Interviewer: How does a nanobody grip a surface that mixes charged side chains, bulky aromatic rings and exposed backbone?

Designer: Each asks for different chemistry: opposite charges, close nonpolar packing, hydrogen-bond partners. Our target, an endonuclease from Alphaproteobacteria, presents all three across helices, strands and loops. Every structure and binding effect here is computed, and none is measured.

Interviewer: The target sequence is: MHADFQPCTYIMASARNGTLYTGVTSHLIQRVCQHRDGMFGGFTRRYGVKRLVWFELAGTMHGAITREKRIKNWQRKWKIELIEAANPDWRDLAEELGLPQLET

The starting nanobody is: EVKLVESGGGLVQPGGSLRLSCAASGFTVSKSLVGWYRQTPGKQRDLVADILGTGPTYYGDSVKGRFTISRDNTKNTVYLQMNSLKPEDTAVYYCAKGSNSLENLGGYWGQGTQVTVSS

Predicted starting complex, target first:
């Protein structure tokens, strides 16, 4: 499948152990760019939630949405465990997807 | 190399039970979000259950109360105990690990094991 359309659940963070945002998309790279640009008002813009710290592709949008809804309701410690299992340094995974490094 | 190998599928009568096994290598199951998915022909894969660390297990609505996901960390293996099986549970069952690697954006999947529940 092309990277342009892949149902995906993801977590954005403001920094290591910072403010977290859980989302779902069919176009991960575009969605991360939108978060970086502050195109979504409210929570993510207010708290600078721009770093992609975890994601998981799914076979369907229904599957991705279901996972997103349950992760949103997780305790913070479980979200942190999920992130750190594969990304202990809380790196911005968007850079590995080809996006430029975030500006300071 | 990440590898997932499913086993334990088969033909079973309605109301019966099966236990699926997912033997993993190249990663530690206790440190990963590992899930069971199922697929019928012509449809996309659906999440059935998953498990991560000490967090809550997840079950799809159609399998809650009938299926149990578990793991054995000494064998690096994840299990799906399937009880009270119904014909609508017929599918190829896949064990999968999510990926945040550019080399495999689709995640890591086993080859699948067929479960057939005949009425």
């Amino acid at each position: 499948m092309h990277a342009d359309f892949q149902p995906c659940t993801y977590i954005m963070a403001s920094a290591r152990n910072g403010t977290l945002y859980t989302g779902v998309t069919s176009h991960l790279i575009q969605r991360v760019c939108q978060h970086r640009d502050g195109m979504f008002g409210g929570f993510t813009r207010r708290y600078g939630v721009k770093r992609l710290v975890w994601f998981e592709l799914a076979g369907t949008m229904h599957g991705a949405i279901t996972r997103e809804k349950r992760i949103k309701n997780w305790q913070r410690k479980w979200k942190i465990e999920l992130i750190e299992a594969a990304n202990p340094d809380w790196r911005d995974l968007a850079e590995e997807l080809g996006l430029p490094q975030l500006e300071t | 190399e990440v590898k997932l190998v499913e086993s334990g599928g088969g033909l079973v009568q309605p109301g019966g039970s099966l236990r699926l096994s997912c033997a993993a290598s190249g990663f530690t199951v206790s440190k990963s979000l590992v899930g069971w998915y199922r697929q019928t022909p012509g449809k996309q894969r659906d999440l059935v259950a998953d498990i991560l660390g000490t967090g809550p297990t997840y079950y799809g609505d159609s399998v809650k109360g009938r299926f149990t996901i578990s793991r054995d960390n000494t064998k690096n293996t994840v299990y799906l105990q399937m009880n009270s099986l119904k014909p609508e549970d017929t599918a190829v069952y896949y064990c999968a690990k999510g990926s945040n690697s550019l080399e495999n954006l689709g995640g890591y999947w086993g080859q699948g094991t067929q479960v057939t529940v005949s009425s």

Numbering runs sequentially along each chain, without an antibody scheme. What does the first trial, binder Leu33 to His in CDR1, do?

Designer: The predicted effect is neutral. Leucine rests against target Arg67 and Leu82, whereas histidine hydrogen-bonds to target Glu56. The pose shifts, adding a backbone bond to target Leu57 but breaking binder Asp50's salt bridge with Arg67. Gains and losses may cancel, and the start remains the running best.

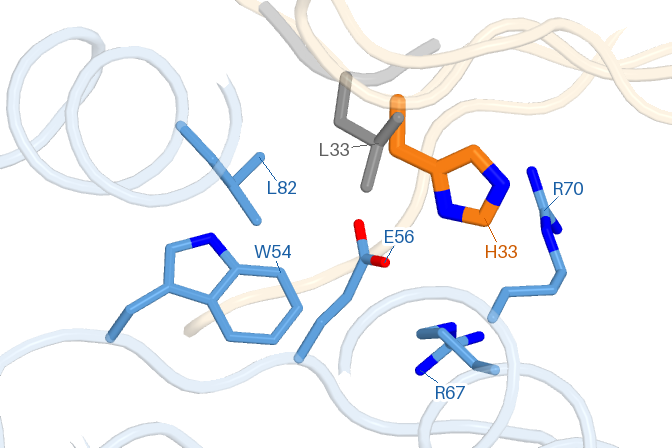
Binder Leu33 (gray) to His (orange), with target residues including Glu56, Arg67 and Leu82 in blue. Each close-up shows one of several predicted models, with close polar atoms joined by dashes; some don't hold up in repeat predictions, and the text doesn't count them.

Interviewer: What about Gly98 to Gln, in the binder's CDR3?

Designer: This has a positive predicted effect and is carried forward. Glycine only grazes target Glu56. Glutamine packs against target Trp54 and Glu56 and hydrogen-bonds to Trp54 and the Phe55 backbone, which binder Asn100 now bonds to as well. An amide, both donor and acceptor, seems well suited to this strand.

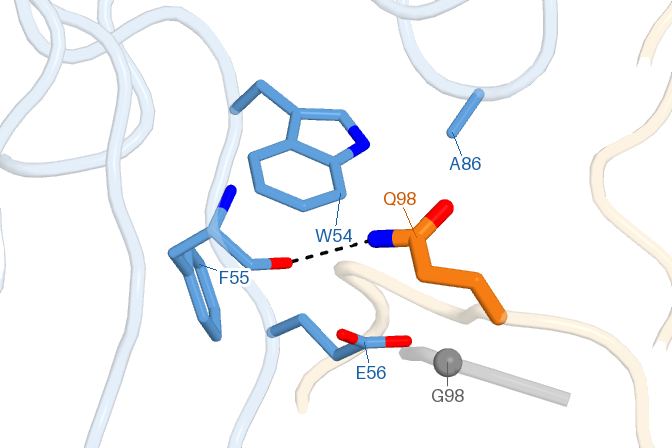
Binder Gly98 to Gln, with target Trp54, Phe55 and Glu56.

Interviewer: And Leu105 to Gly, further along that loop?

Designer: The predicted effect is positive, so this mutation also joins the running best. Leucine touches target Met1, Phe55 and Leu57, while glycine hardly reaches Leu57. However, binder Leu102 leaves target Glu96 and settles against Phe55, Leu57 and Leu97. Removing one leucine may give the other a better hydrophobic seat.

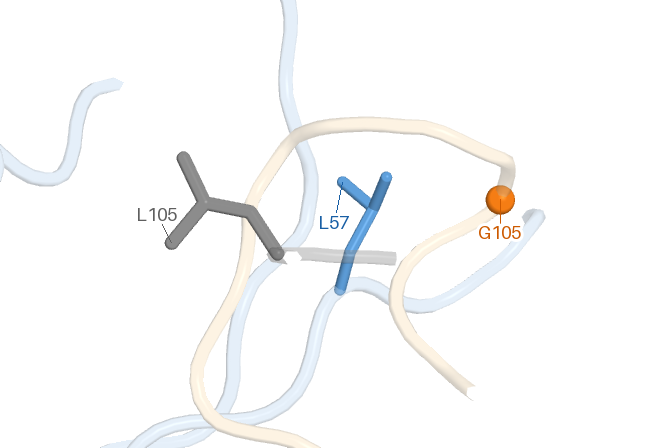
Binder Leu105 to Gly near target Leu57, with the old binder laid onto the new pose.

Interviewer: How does Asp50 to Tyr fare, in the binder's CDR2?

Designer: Its predicted effect is strongly negative. Aspartate forms salt bridges with Arg67 and Arg70 on a target helix. Tyrosine lies against target Arg67 and Trp74, but a neutral ring apparently cannot replace that charge pairing.

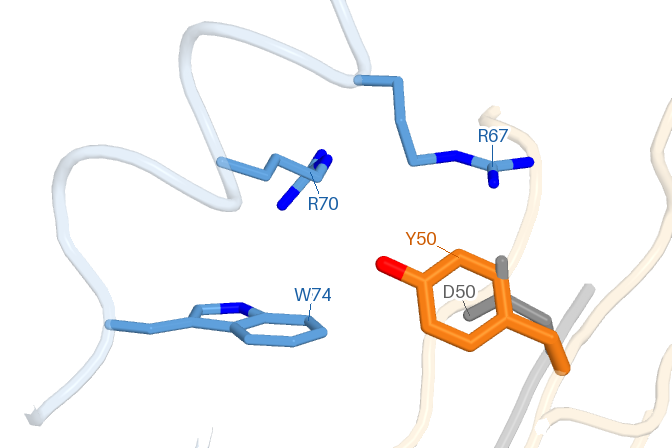
Binder Asp50 to Tyr, with target Arg67, Arg70 and Trp74.

Interviewer: What happens with binder Tyr58 to Lys, also in CDR2?

Designer: That gives a negative predicted effect. Tyrosine covers target Thr66 and Arg70, and lysine keeps only Arg70, although binder Pro56 gains a backbone bond to that arginine. Losing the broad ring and bringing like charges together may both contribute.

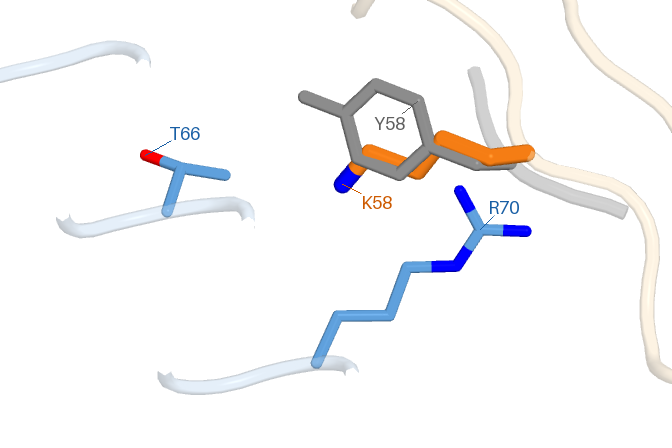
Binder Tyr58 to Lys, with target Thr66 and Arg70.

Interviewer: And Pro56 to Val, in the same binder loop?

Designer: The predicted effect is strongly negative. Proline sits against target Trp78. The valine variant cannot be placed reliably, so there are no new contacts to interpret. Proline restricts the backbone and may hold this loop in a shape that fits.

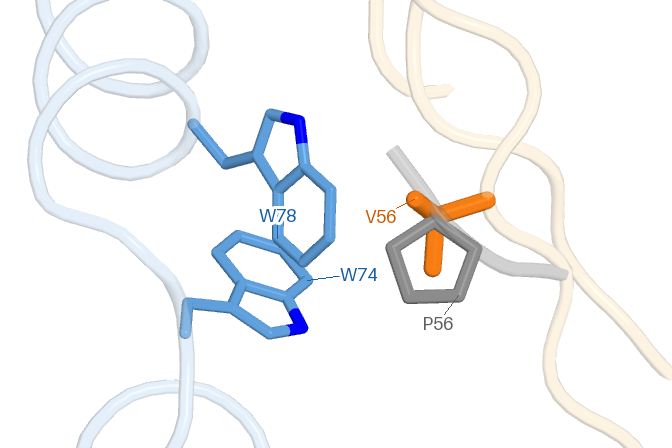
Binder Pro56 to Val, laid onto the earlier pose, with target Trp74 and Trp78.

Interviewer: Back in CDR3, what does binder Asn100 to Gly do?

Designer: Here the predicted effect is negative. Asparagine hydrogen-bonds to the backbone of target Phe55 and packs against Phe55 and Leu93. Glycine bonds to Phe55 through its own backbone but loses the packing, and binder Gln98 loses its bonds to the strand. The two amides may support each other.

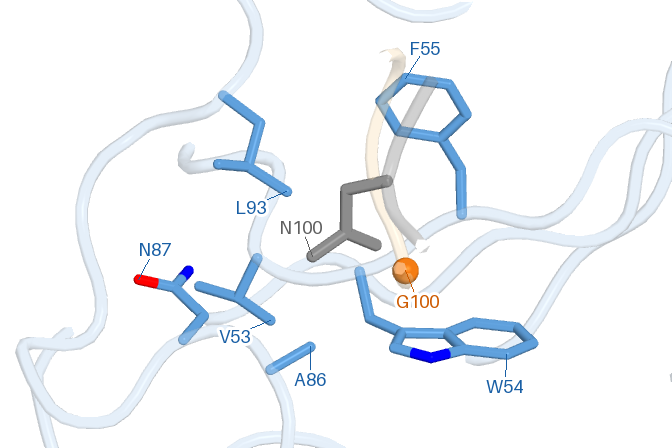
Binder Asn100 to Gly, with target Trp54, Phe55 and Leu93.

Interviewer: How about binder Leu52 to Tyr, in CDR2?

Designer: The mutation has a negative predicted effect. Leucine touches target Trp74 and Leu82. Tyrosine keeps Leu82 and hydrogen-bonds to its backbone, but gives up Trp74. That nonpolar contact seems worth more than the added bond.

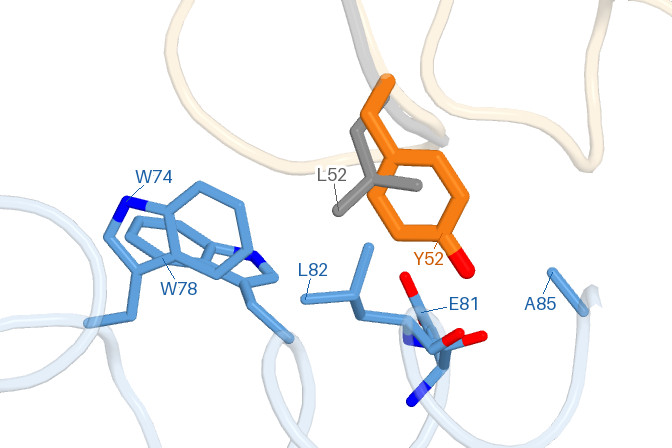
Binder Leu52 to Tyr, with target Trp74 and Leu82.

Interviewer: What comes of binder Asp50 to Ala?

Designer: A large negative predicted effect, with no dependable model of the complex. Alanine cannot form aspartate's salt bridges to target Arg67 and Arg70. Since small and large neutral replacements both fare badly, the charge is probably what matters.

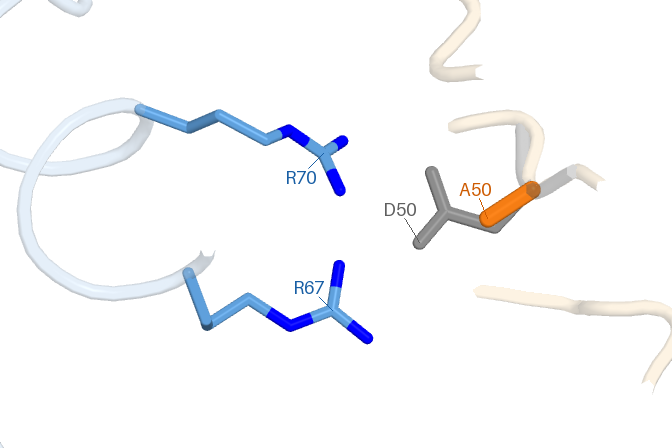
Binder Asp50 to Ala, laid onto the earlier pose, with target Arg67 and Arg70.

Interviewer: And binder Ser99 to Leu, in CDR3?

Designer: Its predicted effect is negative. Either residue only brushes target Phe55, so the cause looks indirect. Binder Gln98 loses its hold on target Trp54, and binder Leu52 trades target Trp74 for Glu81.

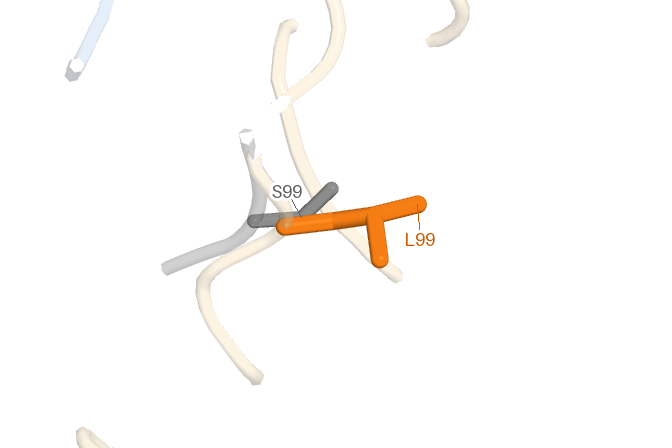
Binder Ser99 to Leu, with no target residue close enough to draw.

Interviewer: What about binder Ser101 to Trp, in that same loop?

Designer: The predicted effect is strongly negative. Serine skims target Phe55 and Leu57, and tryptophan makes only glancing contact with Phe55, Ala86 and Glu96. Binder Asn100 stops packing against Phe55, which suggests a disturbed loop, though the contacts don't fully explain so large a drop.

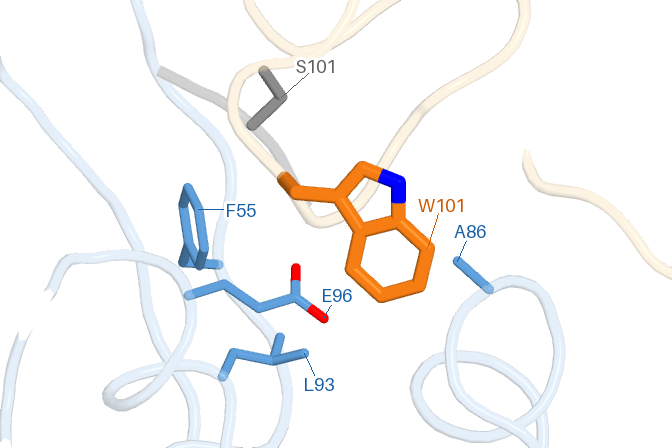
Binder Ser101 to Trp, with target Phe55, Ala86 and Glu96.

Interviewer: How does binder Asn100 to Ala compare with the running best?

Designer: It has a strongly negative predicted effect. Alanine touches target Ala86 and Leu93 but loses both the hydrogen bond and the packing with Phe55. Glycine may suffer less because its flexible backbone supplies a substitute bond.

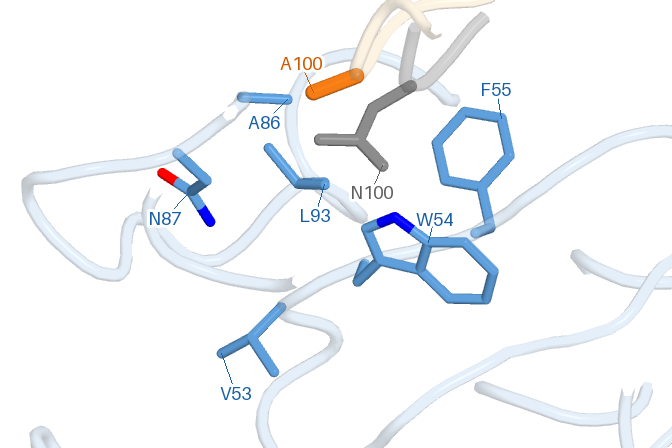
Binder Asn100 to Ala, with target Phe55, Ala86 and Leu93.

Interviewer: And binder Asn100 to Thr?

Designer: The predicted effect is negative. Threonine packs against target Trp54, Phe55 and Leu93 without asparagine's bond to the backbone. One reading is that Phe55 calls for both bonding and packing: glycine and threonine each supply one, and alanine neither.

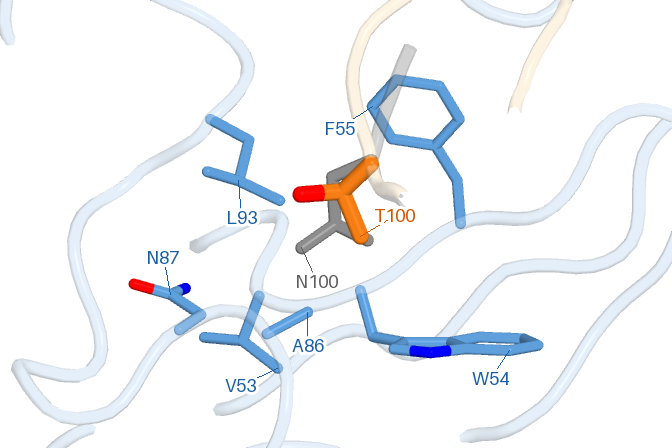
Binder Asn100 to Thr, with target Trp54, Phe55 and Leu93.

Interviewer: What does binder Gly55 to Ala do, in CDR2?

Designer: Its predicted effect is positive, and it joins Gln98 and Gly105 in the running best. Glycine scarcely meets target Trp78 and Glu81, whereas alanine nestles against Trp74 and Trp78. Binder Thr54 gains a backbone bond to Trp78, and binder Leu52 reaches Glu81. The methyl group plausibly fills a small gap beside the rings.

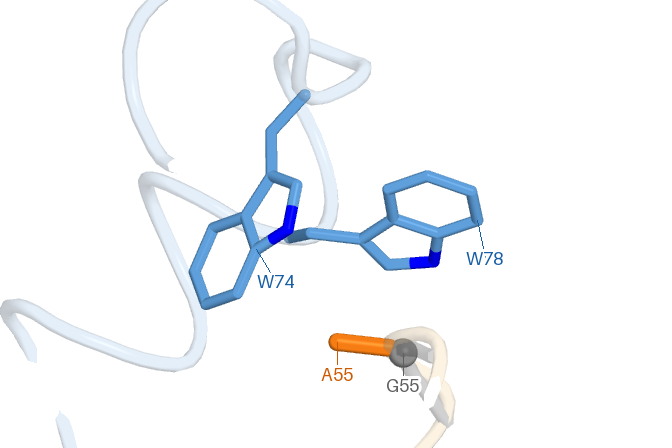
Binder Gly55 to Ala, with target Trp74 and Trp78.

Interviewer: And at that binder position, Ala55 to Trp?

Designer: The predicted effect is strongly negative, so alanine stays. Tryptophan keeps both target rings and adds Glu81 and Leu82. But binder Leu33 loses target Leu82, binder Leu52 loses Trp74, and binder Thr54 loses its backbone bond to Trp78. The bulk appears to displace its neighbours.

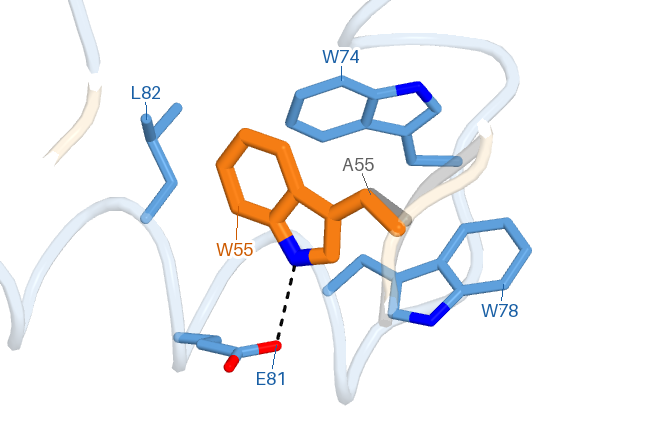
Binder Ala55 to Trp, with target Trp74, Trp78, Glu81 and Leu82.

Interviewer: With Ala55 in the binder, what does Asn100 to Gly do?

Designer: Again the predicted effect is negative. Backbone bonds from binder Gly100 and Ser101 to target Phe55 replace asparagine's contacts. They apparently cannot offset the lost packing and binder Gln98's broken bonds to target Trp54 and Phe55.

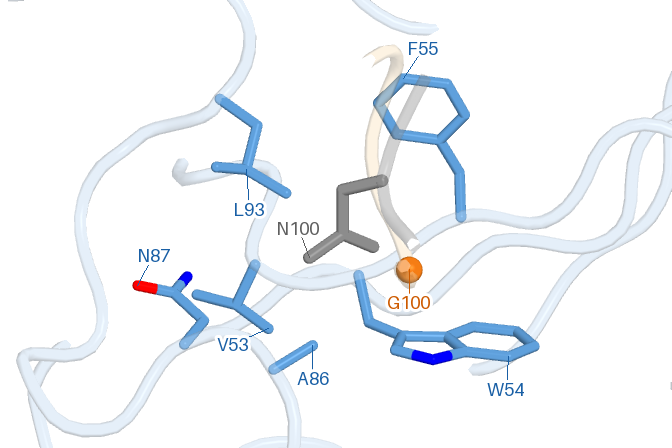
Binder Asn100 to Gly, with target Trp54, Phe55 and Leu93.

Interviewer: And binder Asn100 to Ala, on the same running best?

Designer: That predicted effect remains strongly negative. Alanine again rests on target Ala86 and Leu93 while losing Phe55, so the CDR2 mutation does not seem to lessen the need for asparagine.

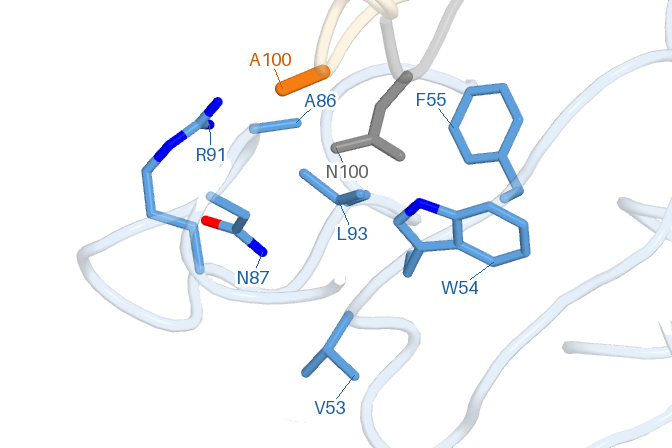
Binder Asn100 to Ala, with target Phe55, Ala86 and Leu93.

Interviewer: Which design ranks highest overall?

Designer: The one combining Gly55 to Ala, Gly98 to Gln and Leu105 to Gly. Against the start, the predicted effect is strongly positive, and the interface is modelled with confidence.

Its sequence is: EVKLVESGGGLVQPGGSLRLSCAASGFTVSKSLVGWYRQTPGKQRDLVADILGTAPTYYGDSVKGRFTISRDNTKNTVYLQMNSLKPEDTAVYYCAKQSNSLENGGGYWGQGTQVTVSS

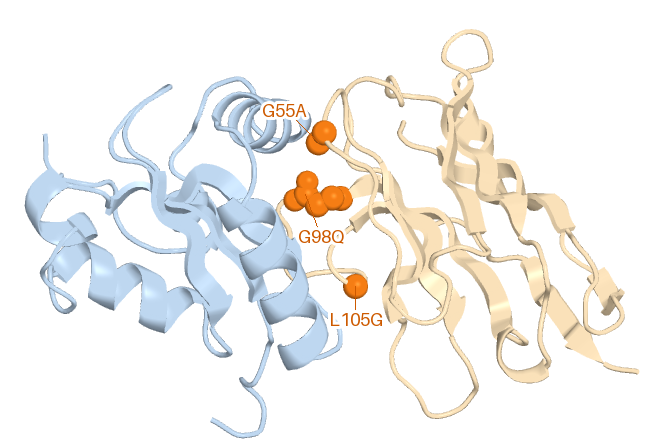
The final complex, with the target pale blue, the binder pale orange and side chains that differ from the start as orange spheres.

Interviewer: So what does this target want from a binder?

Designer: On the helical side, the predictions favor a negative charge at binder position 50, facing target Arg67 and Arg70, with binder Tyr58 alongside. Around target Trp74, Trp78 and Leu82, they favor compact nonpolar residues: binder Leu52, Ala55 and a rigid Pro56. Along the target strand, they favor the amides of binder Gln98 and Asn100, which both pack and hydrogen-bond. Binder Leu102 covers the neighbouring hydrophobic patch, with glycine at 105 apparently leaving it room.

They disfavor neutralizing binder Asp50, replacing Pro56 or Asn100, putting lysine at 58, and placing large side chains at 55, 99 or 101 or tyrosine at 52. An added contact can cost more than it brings when it unseats those around it.